A binder for this site on the head-tail adaptor protein of Parvularcula marina had to grip a chemically mixed surface. Its strands offered small hydrophobic groups interspersed with threonines and basic side chains, while the adjoining loops carried both positive and negative charges. Covering such a surface displaces water, so polar groups that become buried need new partners.

Target sequence: MISSLRDRLTLLSPVRTADAGGGYEVSYTPKATVAARGTSLSGARRPLADRDIPVRRRRFVLRYRDDLIFEMRLTHQDTTYQITDIQEDEQRRFHTVTAEELRP

Starting nanobody: EVQLVESGGGLVQPGGSLRLSCAASGYKSSIGNPGWYRQAPGKGREFVAAIMVGSSIYYADSVKGRFTISRDNSKNTVYLQMNSLRAEDTAVYYCAATGGGGDTFGYWGQGTQVTVSS

Structure prediction before any mutation:
């Protein structure tokens, strides 16, 4: 497992910034560089207008960390992913994260 | 011991430019991913720019197009070129790097003051 964590990810945190209108804008800033093992998952399809659109999914295995939350994003090789699932093994040594490519 | 030392801060008029430097020392291996943060009086520390894995560069929206982060590995130095400075850029600027007991930004400098005033 550890010797196979050859991918490097940028972990992005959400940051809320007040705007002039009294609301907030959310941006994403780098929090950490993490080693991971990424594998492609079977593509998902989502309805969009009159057709199904392919959605790329990946699974990332990374060492356990207590600050990982669903609101974060991951960047791998210029592609940003939203987190759809976070699991831990029974010994809390690793997370298994399922993520989908962000598309308009 | 790892040290990050900022320099290049000062007083500048709106529209002016400054170049900050961050010298890193005490590493047994290369410095981690470097970045710049800033803190204005009475506010929290905010992200400015960083060079992450794969040479990916990130900027806060408020500085994009005006600031440029770069590094010179032969000098173990990180730079922040700040152009078109505005009053709201007034802050203490901190150099930071990943590491220091984890994969987050754990190394920090002492900061350099940047003041943008007419």
């Amino acid at each position: 497992m550890i010797s196979s964590l050859r991918d490097r990810l940028t972990l992005l945190s959400p940051v809320r910034t007040a705007d002039a209108g009294g609301g907030y804008e959310v941006s994403y800033t780098p929090k950490a560089t993490v080693a991971a093992r990424g594998t492609s998952l079977s593509g998902a399809r989502r309805p969009l207008a009159d057709r199904d659109i392919p959605v790329r999914r990946r699974r990332f295995v990374l060492r356990y960390r207590d600050d990982l939350i669903f609101e974060m994003r991951l960047t791998h090789q210029d592609t940003t992913y939203q987190i759809t699932d976070i699991q831990e093994d029974e010994q809390r040594r690793f997370h298994t994260v399922t993520a989908e490519e962000l598309r308009p | 011991e790892v040290q990050l030392v900022e320099s290049g801060g000062g007083l500048v008029q709106p529209g002016g430019s400054l170049r900050l430097s961050c010298a890193a020392s005490g590493y047994k291996s290369s410095i981690g991913n470097p970045g710049w943060y800033r803190q204005a009086p009475g506010k929290g520390r905010e992200f400015v720019a960083a060079i992450m894995v794969g040479s990916s560069i990130y900027y806060a929206d408020s500085v994009k197009g005006r600031f440029t982060i770069s590094r010179d590995n032969s000098k173990n130095t990180v730079y922040l070129q700040m152009n078109s400075l505005r009053a709201e850029d007034t802050a203490v600027y901190y150099c930071a790097a990943t590491g220091g007991g984890g994969d987050t930004f754990g190394y920090w400098g002492q900061g350099t003051q940047v003041t943008v005033s007419s």

All structures and binding effects described here were predicted by computation, and none was measured. Residues are numbered sequentially along each chain, not by an antibody convention. Every swap was made in the nanobody, and each variant was built from and compared with the incumbent, the best design up to that point.

## Variant 1: positions 50 and 104

Ala50 to Met in the framework was paired with Thr104 to Glu in CDR3. The alanine had grazed target Pro30, and the threonine had rested against target Lys31. The pair was computed to be strongly unfavorable. No reliable binding arrangement emerged, and although either longer side chain may have crowded the interface, their effects could not be separated.

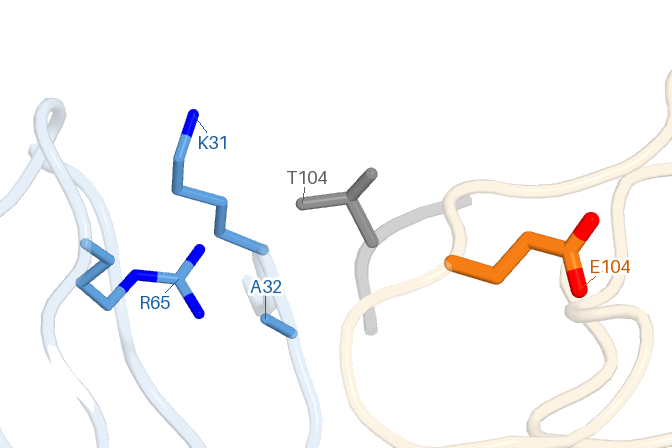
Thr104 to Glu is overlaid on the incumbent's pose, with the old side chain gray, the new one orange and target Lys31, Ala32 and Arg65 blue. Only one of the repeated predictions is pictured each time, with dashes for its possible hydrogen bonds; only those that persist from model to model count as bonds in the text.

## Variant 2: position 58

Tyr58 to Val replaced a CDR2 ring that lay across target Thr10, Leu12 and Pro30. The variant was predicted to bind far more weakly and could not be placed with confidence. Valine is hydrophobic, but it was probably too short to span this patch.

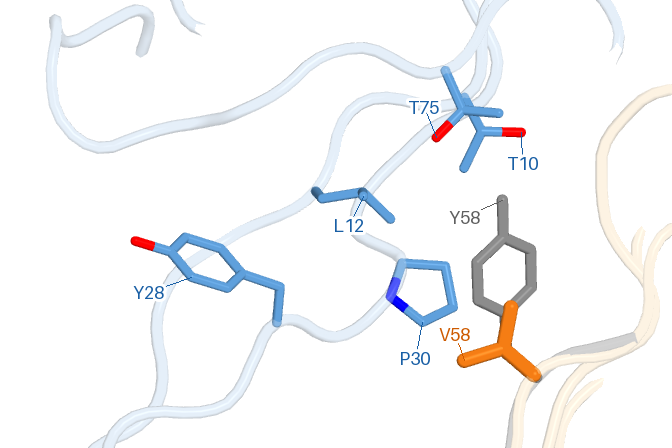
Tyr58 to Val is overlaid near target Thr10, Leu12 and Pro30.

## Variant 3: position 101

Gly101 to Val added a side chain at a CDR3 position with no lasting target contact. The swap was predicted to diminish binding sharply, leaving no dependable contacts to explain why. Valine permits fewer backbone shapes than glycine, which may have mattered in this particular sequence context.

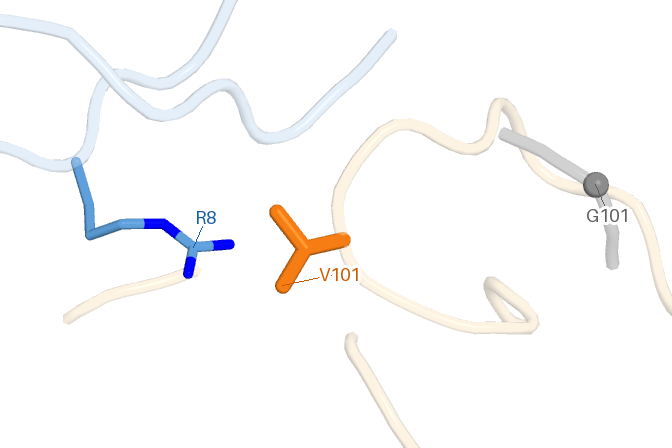
Gly101 to Val is overlaid near target Arg8.

## Variant 4: position 53

Val53 to Trp enlarged a CDR2 residue nestled against target Arg8 and Thr33. The result was a much poorer predicted binder with no well-defined pose. The indole ring plausibly needed more room than this spot offered.

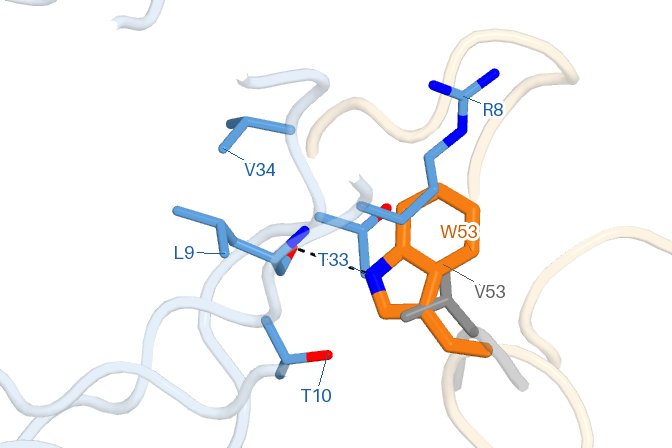
Val53 to Trp is shown with target Arg8, Thr10 and Thr33.

## Variant 5: position 103

Asp103 to Met altered a CDR3 residue that touched target Ala32, made a backbone-to-backbone hydrogen bond with target Thr33 and formed a salt bridge with target Arg65. This variant underperformed badly in silico, and its placement was uncertain. Methionine could not supply the charge pair, and its length may also have disturbed the backbone bond.

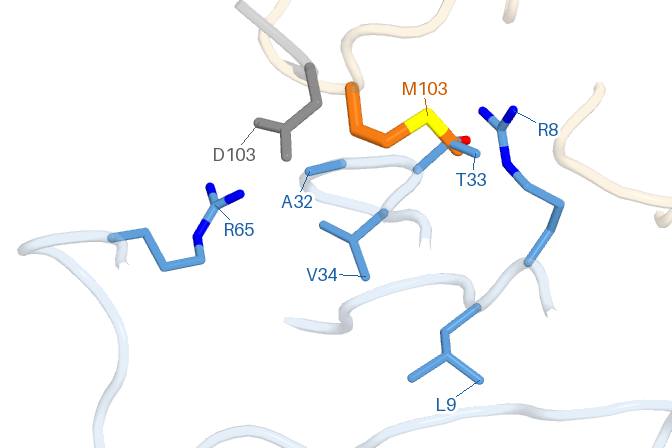
Asp103 to Met is overlaid near target Ala32, Thr33 and Arg65.

## Variant 6: position 105

Phe105 to Asp put a charge in place of a CDR3 ring that only brushed target Pro30 and Lys31. Binding was predicted to be far weaker, with no convincing complex. Such light contacts did not explain the loss, so the ring may instead have supported the nanobody's own loop.

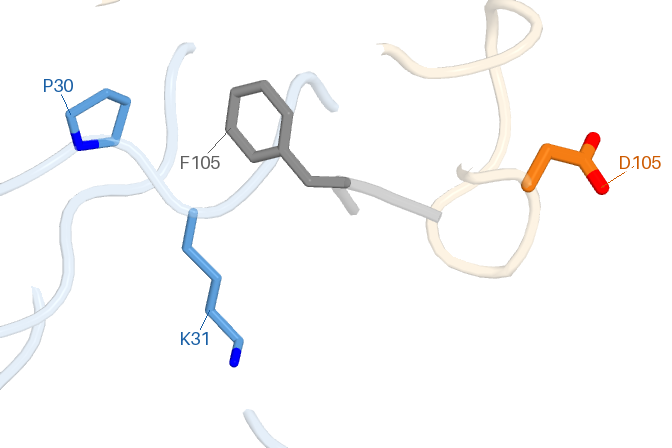
Phe105 to Asp is overlaid near target Pro30 and Lys31.

## Variant 7: positions 53 and 103

Val53 to Asn came with Asp103 to Asn. The valine had contacted target Arg8 and Thr33, and the aspartate target Ala32, Thr33 and Arg65. The combination was computed to be unfavorable.

Binder Asn53 still touched target Arg8 and hydrogen-bonded to target Thr10 and Thr33. Binder Asn103 kept the backbone bond to target Thr33 and added a hydrogen bond to that residue's backbone, while the backbone of binder Gly102 bonded to target Arg65. However, the salt bridge was gone, as was a hydrogen bond from binder Asn33 to target Thr33. The new bonds apparently did not repay these losses and the cost of shedding water.

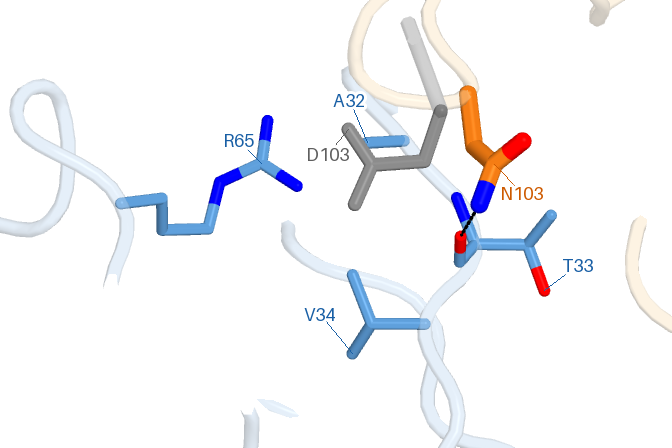
Asp103 to Asn is shown with target Ala32, Thr33, Val34 and Arg65.

## Variant 8: positions 53 and 103

Val53 to Trp was combined with Asp103 to Ser, changing the residues that met target Arg8 and Arg65, respectively, and shared target Thr33. The variant was a far poorer predicted binder and had no trustworthy pose. Tryptophan alone had produced a similar result, so the effect of serine remained unknown.

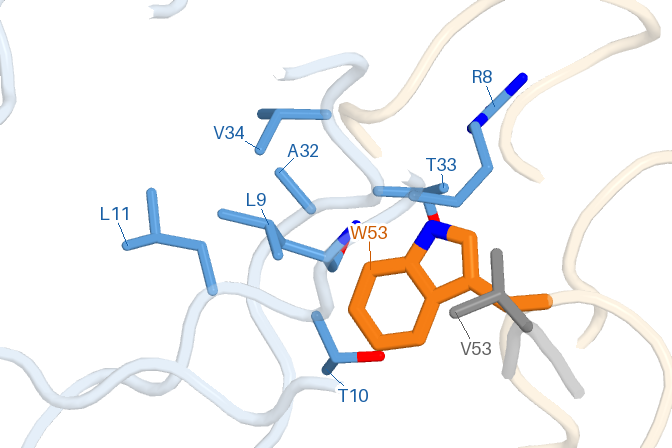
Val53 to Trp is overlaid near target Arg8, Thr10 and Thr33.

## Variant 9: positions 53 and 104

Val53 to Glu and Thr104 to Gln replaced the valine beside target Arg8 and Thr33 and the threonine beside target Lys31. Together they were predicted to diminish binding greatly. Glutamate might in principle have paired with the arginine, but no credible complex supported this. Either long polar side chain could have fitted poorly.

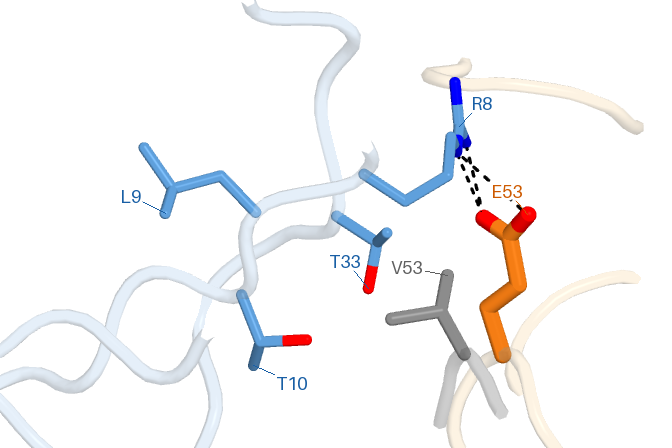
Val53 to Glu is shown with target Arg8, Thr10 and Thr33.

## Variant 10: position 103

Asp103 to Phe put an aromatic ring where the acid had engaged target Ala32, Thr33 and Arg65. The swap was computed to be highly unfavorable, and the binding geometry was unresolved. As with methionine, added bulk and the loss of a charge partner for the arginine were likely causes.

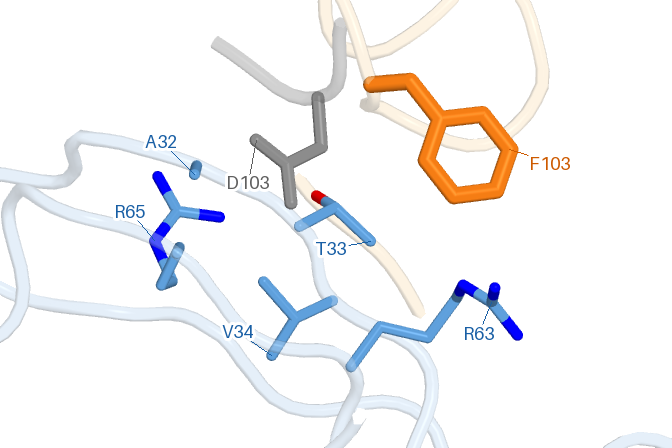
Asp103 to Phe is overlaid near target Ala32, Thr33 and Arg65.

## Variant 11: position 104

Thr104 to Asp introduced a short acid at the position resting on target Lys31. This variant was predicted to bind more tightly and became the incumbent.

Binder Asp104 formed salt bridges with both Lys31 and Arg65 of the target. Its neighbor Asp103 gave up its own bridge to target Arg65 and shifted its packing from target Ala32 to Thr33 and Val34. Reaching both basic groups with one carboxylate probably outweighed repulsion from nearby target Asp67.

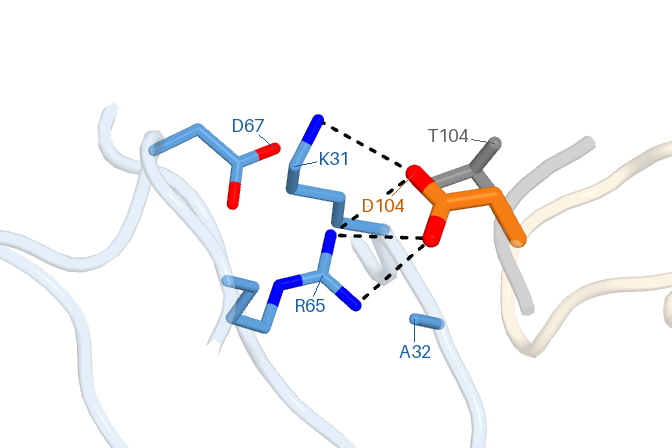
Thr104 to Asp is shown with target Lys31, Arg65 and Asp67.

## Variant 12: position 104

Asp104 to Pro removed the acid that now bridged target Lys31 and Arg65. The variant underperformed the new incumbent by a wide margin in silico and yielded no reliable pose. Proline could make neither salt bridge, and its ring may also have distorted the loop.

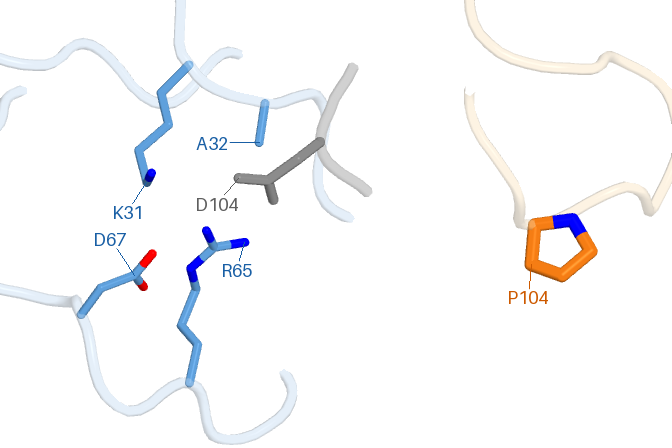
Asp104 to Pro is overlaid near target Lys31, Arg65 and Asp67.

## Variant 13: positions 98 and 104

Thr98 to Leu accompanied Asp104 to Glu in CDR3. The threonine had lightly touched target Thr33, while the aspartate had paired with target Lys31 and Arg65. Much weaker binding was predicted, with no clear placement on the target. Charge was conserved, so glutamate's extra length or leucine's bulk may have been responsible, but neither swap was tested alone.

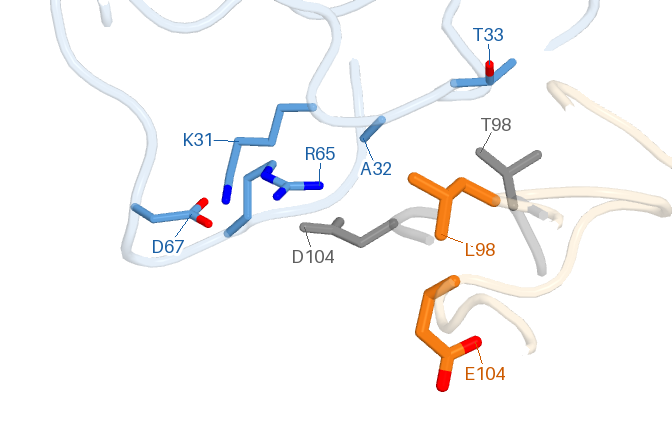
Asp104 to Glu and Thr98 to Leu are overlaid near target Lys31, Thr33 and Arg65.

## Variant 14: positions 56 and 101

Ser56 to Leu in CDR2 was joined by Gly101 to Val. The serine had hydrogen-bonded to target Asp78, whereas the glycine had no persistent partner. The pair was predicted to boost binding, and both swaps were carried forward with Asp104 in the new incumbent.

Binder Leu56 lay against target Asp78, and binder Val101 covered target Arg8, Val34 and Ala35. Binder Gly102 took over the backbone bond to target Thr33 from binder Asp103, which also lost its packing on that strand. The same glycine's backbone bonded to target Arg65, and binder Met52 gained contact with target Ala32.

Added nonpolar contact and a reseated CDR3 plausibly explained the gain. Because Gly101 to Val had been strongly unfavorable in variant 3, its effect seemed to depend on Asp104, Leu56 or both in the binder. Neither new swap could be credited alone.

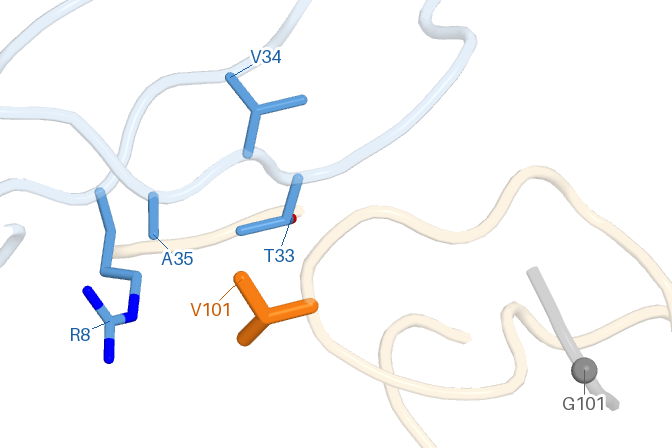
Gly101 to Val is shown near target Arg8, Val34 and Ala35, with the earlier binder laid onto the new pose.

## Variant 15: position 53

Val53 to Trp was tried in the updated incumbent, where the valine still contacted target Arg8 and Thr33. It was again computed to be strongly unfavorable, without a settled pose. The changes elsewhere had apparently made no room for the large ring.

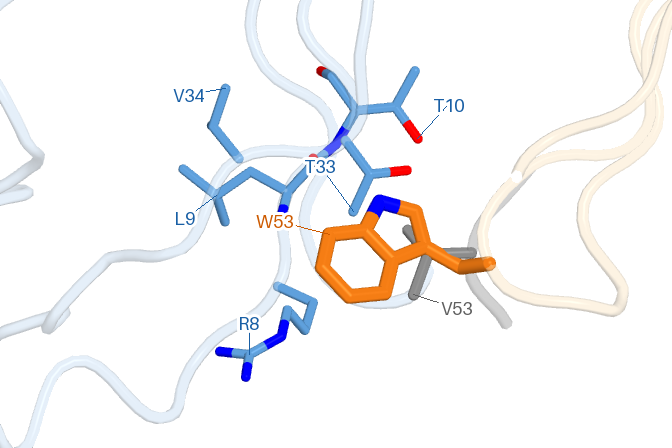
Val53 to Trp is overlaid near target Arg8, Leu9, Thr10 and Thr33.

## Variant 16: positions 30 and 53

Ser30 to Gly in CDR1 was made alongside Val53 to Trp. The serine had no stable target contact, and the valine sat against target Arg8 and Thr33. This was a much poorer predicted binder whose interface could not be defined. Tryptophan was the likely cause, and any flexibility added by glycine did not compensate.

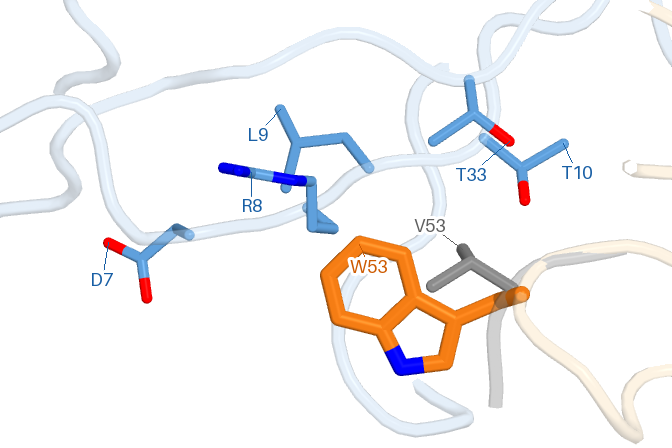
Val53 to Trp is overlaid near target Asp7, Arg8, Thr10 and Thr33.

## Variant 17: positions 58 and 102

Tyr58 to Val was paired with Gly102 to Tyr. The original tyrosine had covered target Thr10, Leu12 and Pro30, and the glycine's backbone had bonded to target Thr33 and Arg65. The variant underperformed severely in silico, giving no dependable complex. Losing the ring at position 58 had been costly before. A large side chain at 102 might also have hindered backbone pairing, but that effect was not isolated.

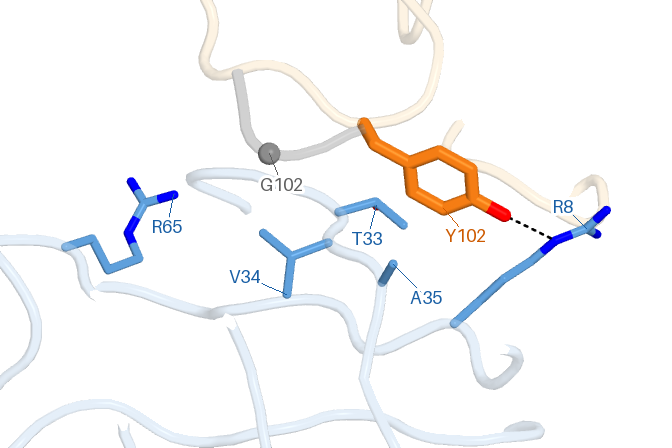
Gly102 to Tyr is shown with target Arg8, Thr33 and Arg65.

## Variant 18: position 33

Asn33 to Asp placed a charge on the CDR1 residue that hydrogen-bonded to target Thr33. Predicted binding was essentially unchanged, and the incumbent was retained. The similarly shaped aspartate kept the hydrogen bond, which probably explained the tolerance. Elsewhere, binder Tyr58 gained a hydrogen bond to target Thr10, and binder Leu56 lost contact with target Asp78.

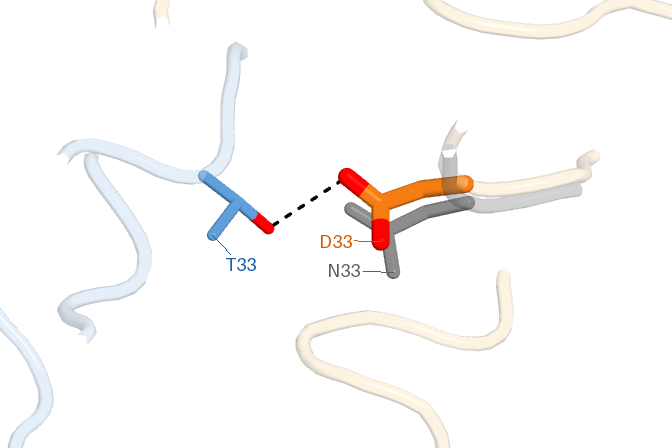
Binder Asn33 to Asp is shown with target Thr33.

## The final design and its lessons

The best design was variant 14, carrying Ser56 to Leu, Gly101 to Val and Thr104 to Asp. It was predicted to bind far more tightly than the starting nanobody, and its interface was modelled with confidence.

Final nanobody: EVQLVESGGGLVQPGGSLRLSCAASGYKSSIGNPGWYRQAPGKGREFVAAIMVGSLIYYADSVKGRFTISRDNSKNTVYLQMNSLRAEDTAVYYCAATGGVGDDFGYWGQGTQVTVSS

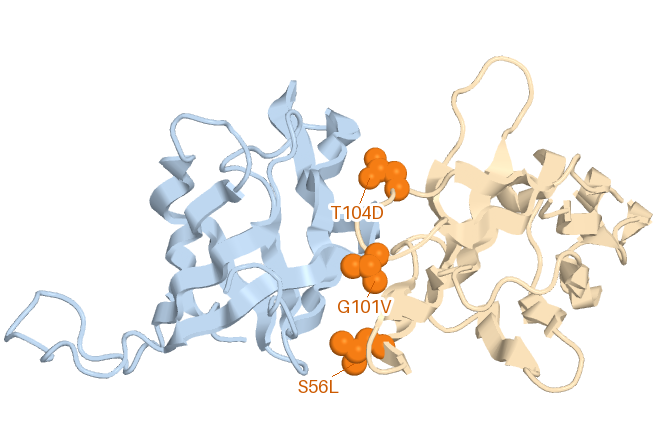
The whole final complex is shown with the target pale blue, the binder pale orange and the side chains that differ from the start as orange spheres.

The predictions favored a binder that covered the target's strands with nonpolar side chains of suitable size. An aromatic ring at binder position 58 spanned target Thr10, Leu12 and Pro30, and a compact valine at 53 suited target Arg8 and Thr33. Binder Phe47 and Met52 completed the packing around target Pro30, although neither was varied. Valine at 101 and leucine at 56 were favored as a pair in a binder already carrying Asp104.

For the polar groups, the predictions favored a short acid at binder position 104, within reach of target Lys31 and Arg65. Glycine at 102 supplied backbone hydrogen bonds to target Thr33 and Arg65, and either asparagine or aspartate served at binder position 33. The binder changes to avoid, in the backgrounds tested, were tryptophan at 53, valine at 58, large hydrophobic residues at 103, proline at 104 and aspartate in place of the ring at 105.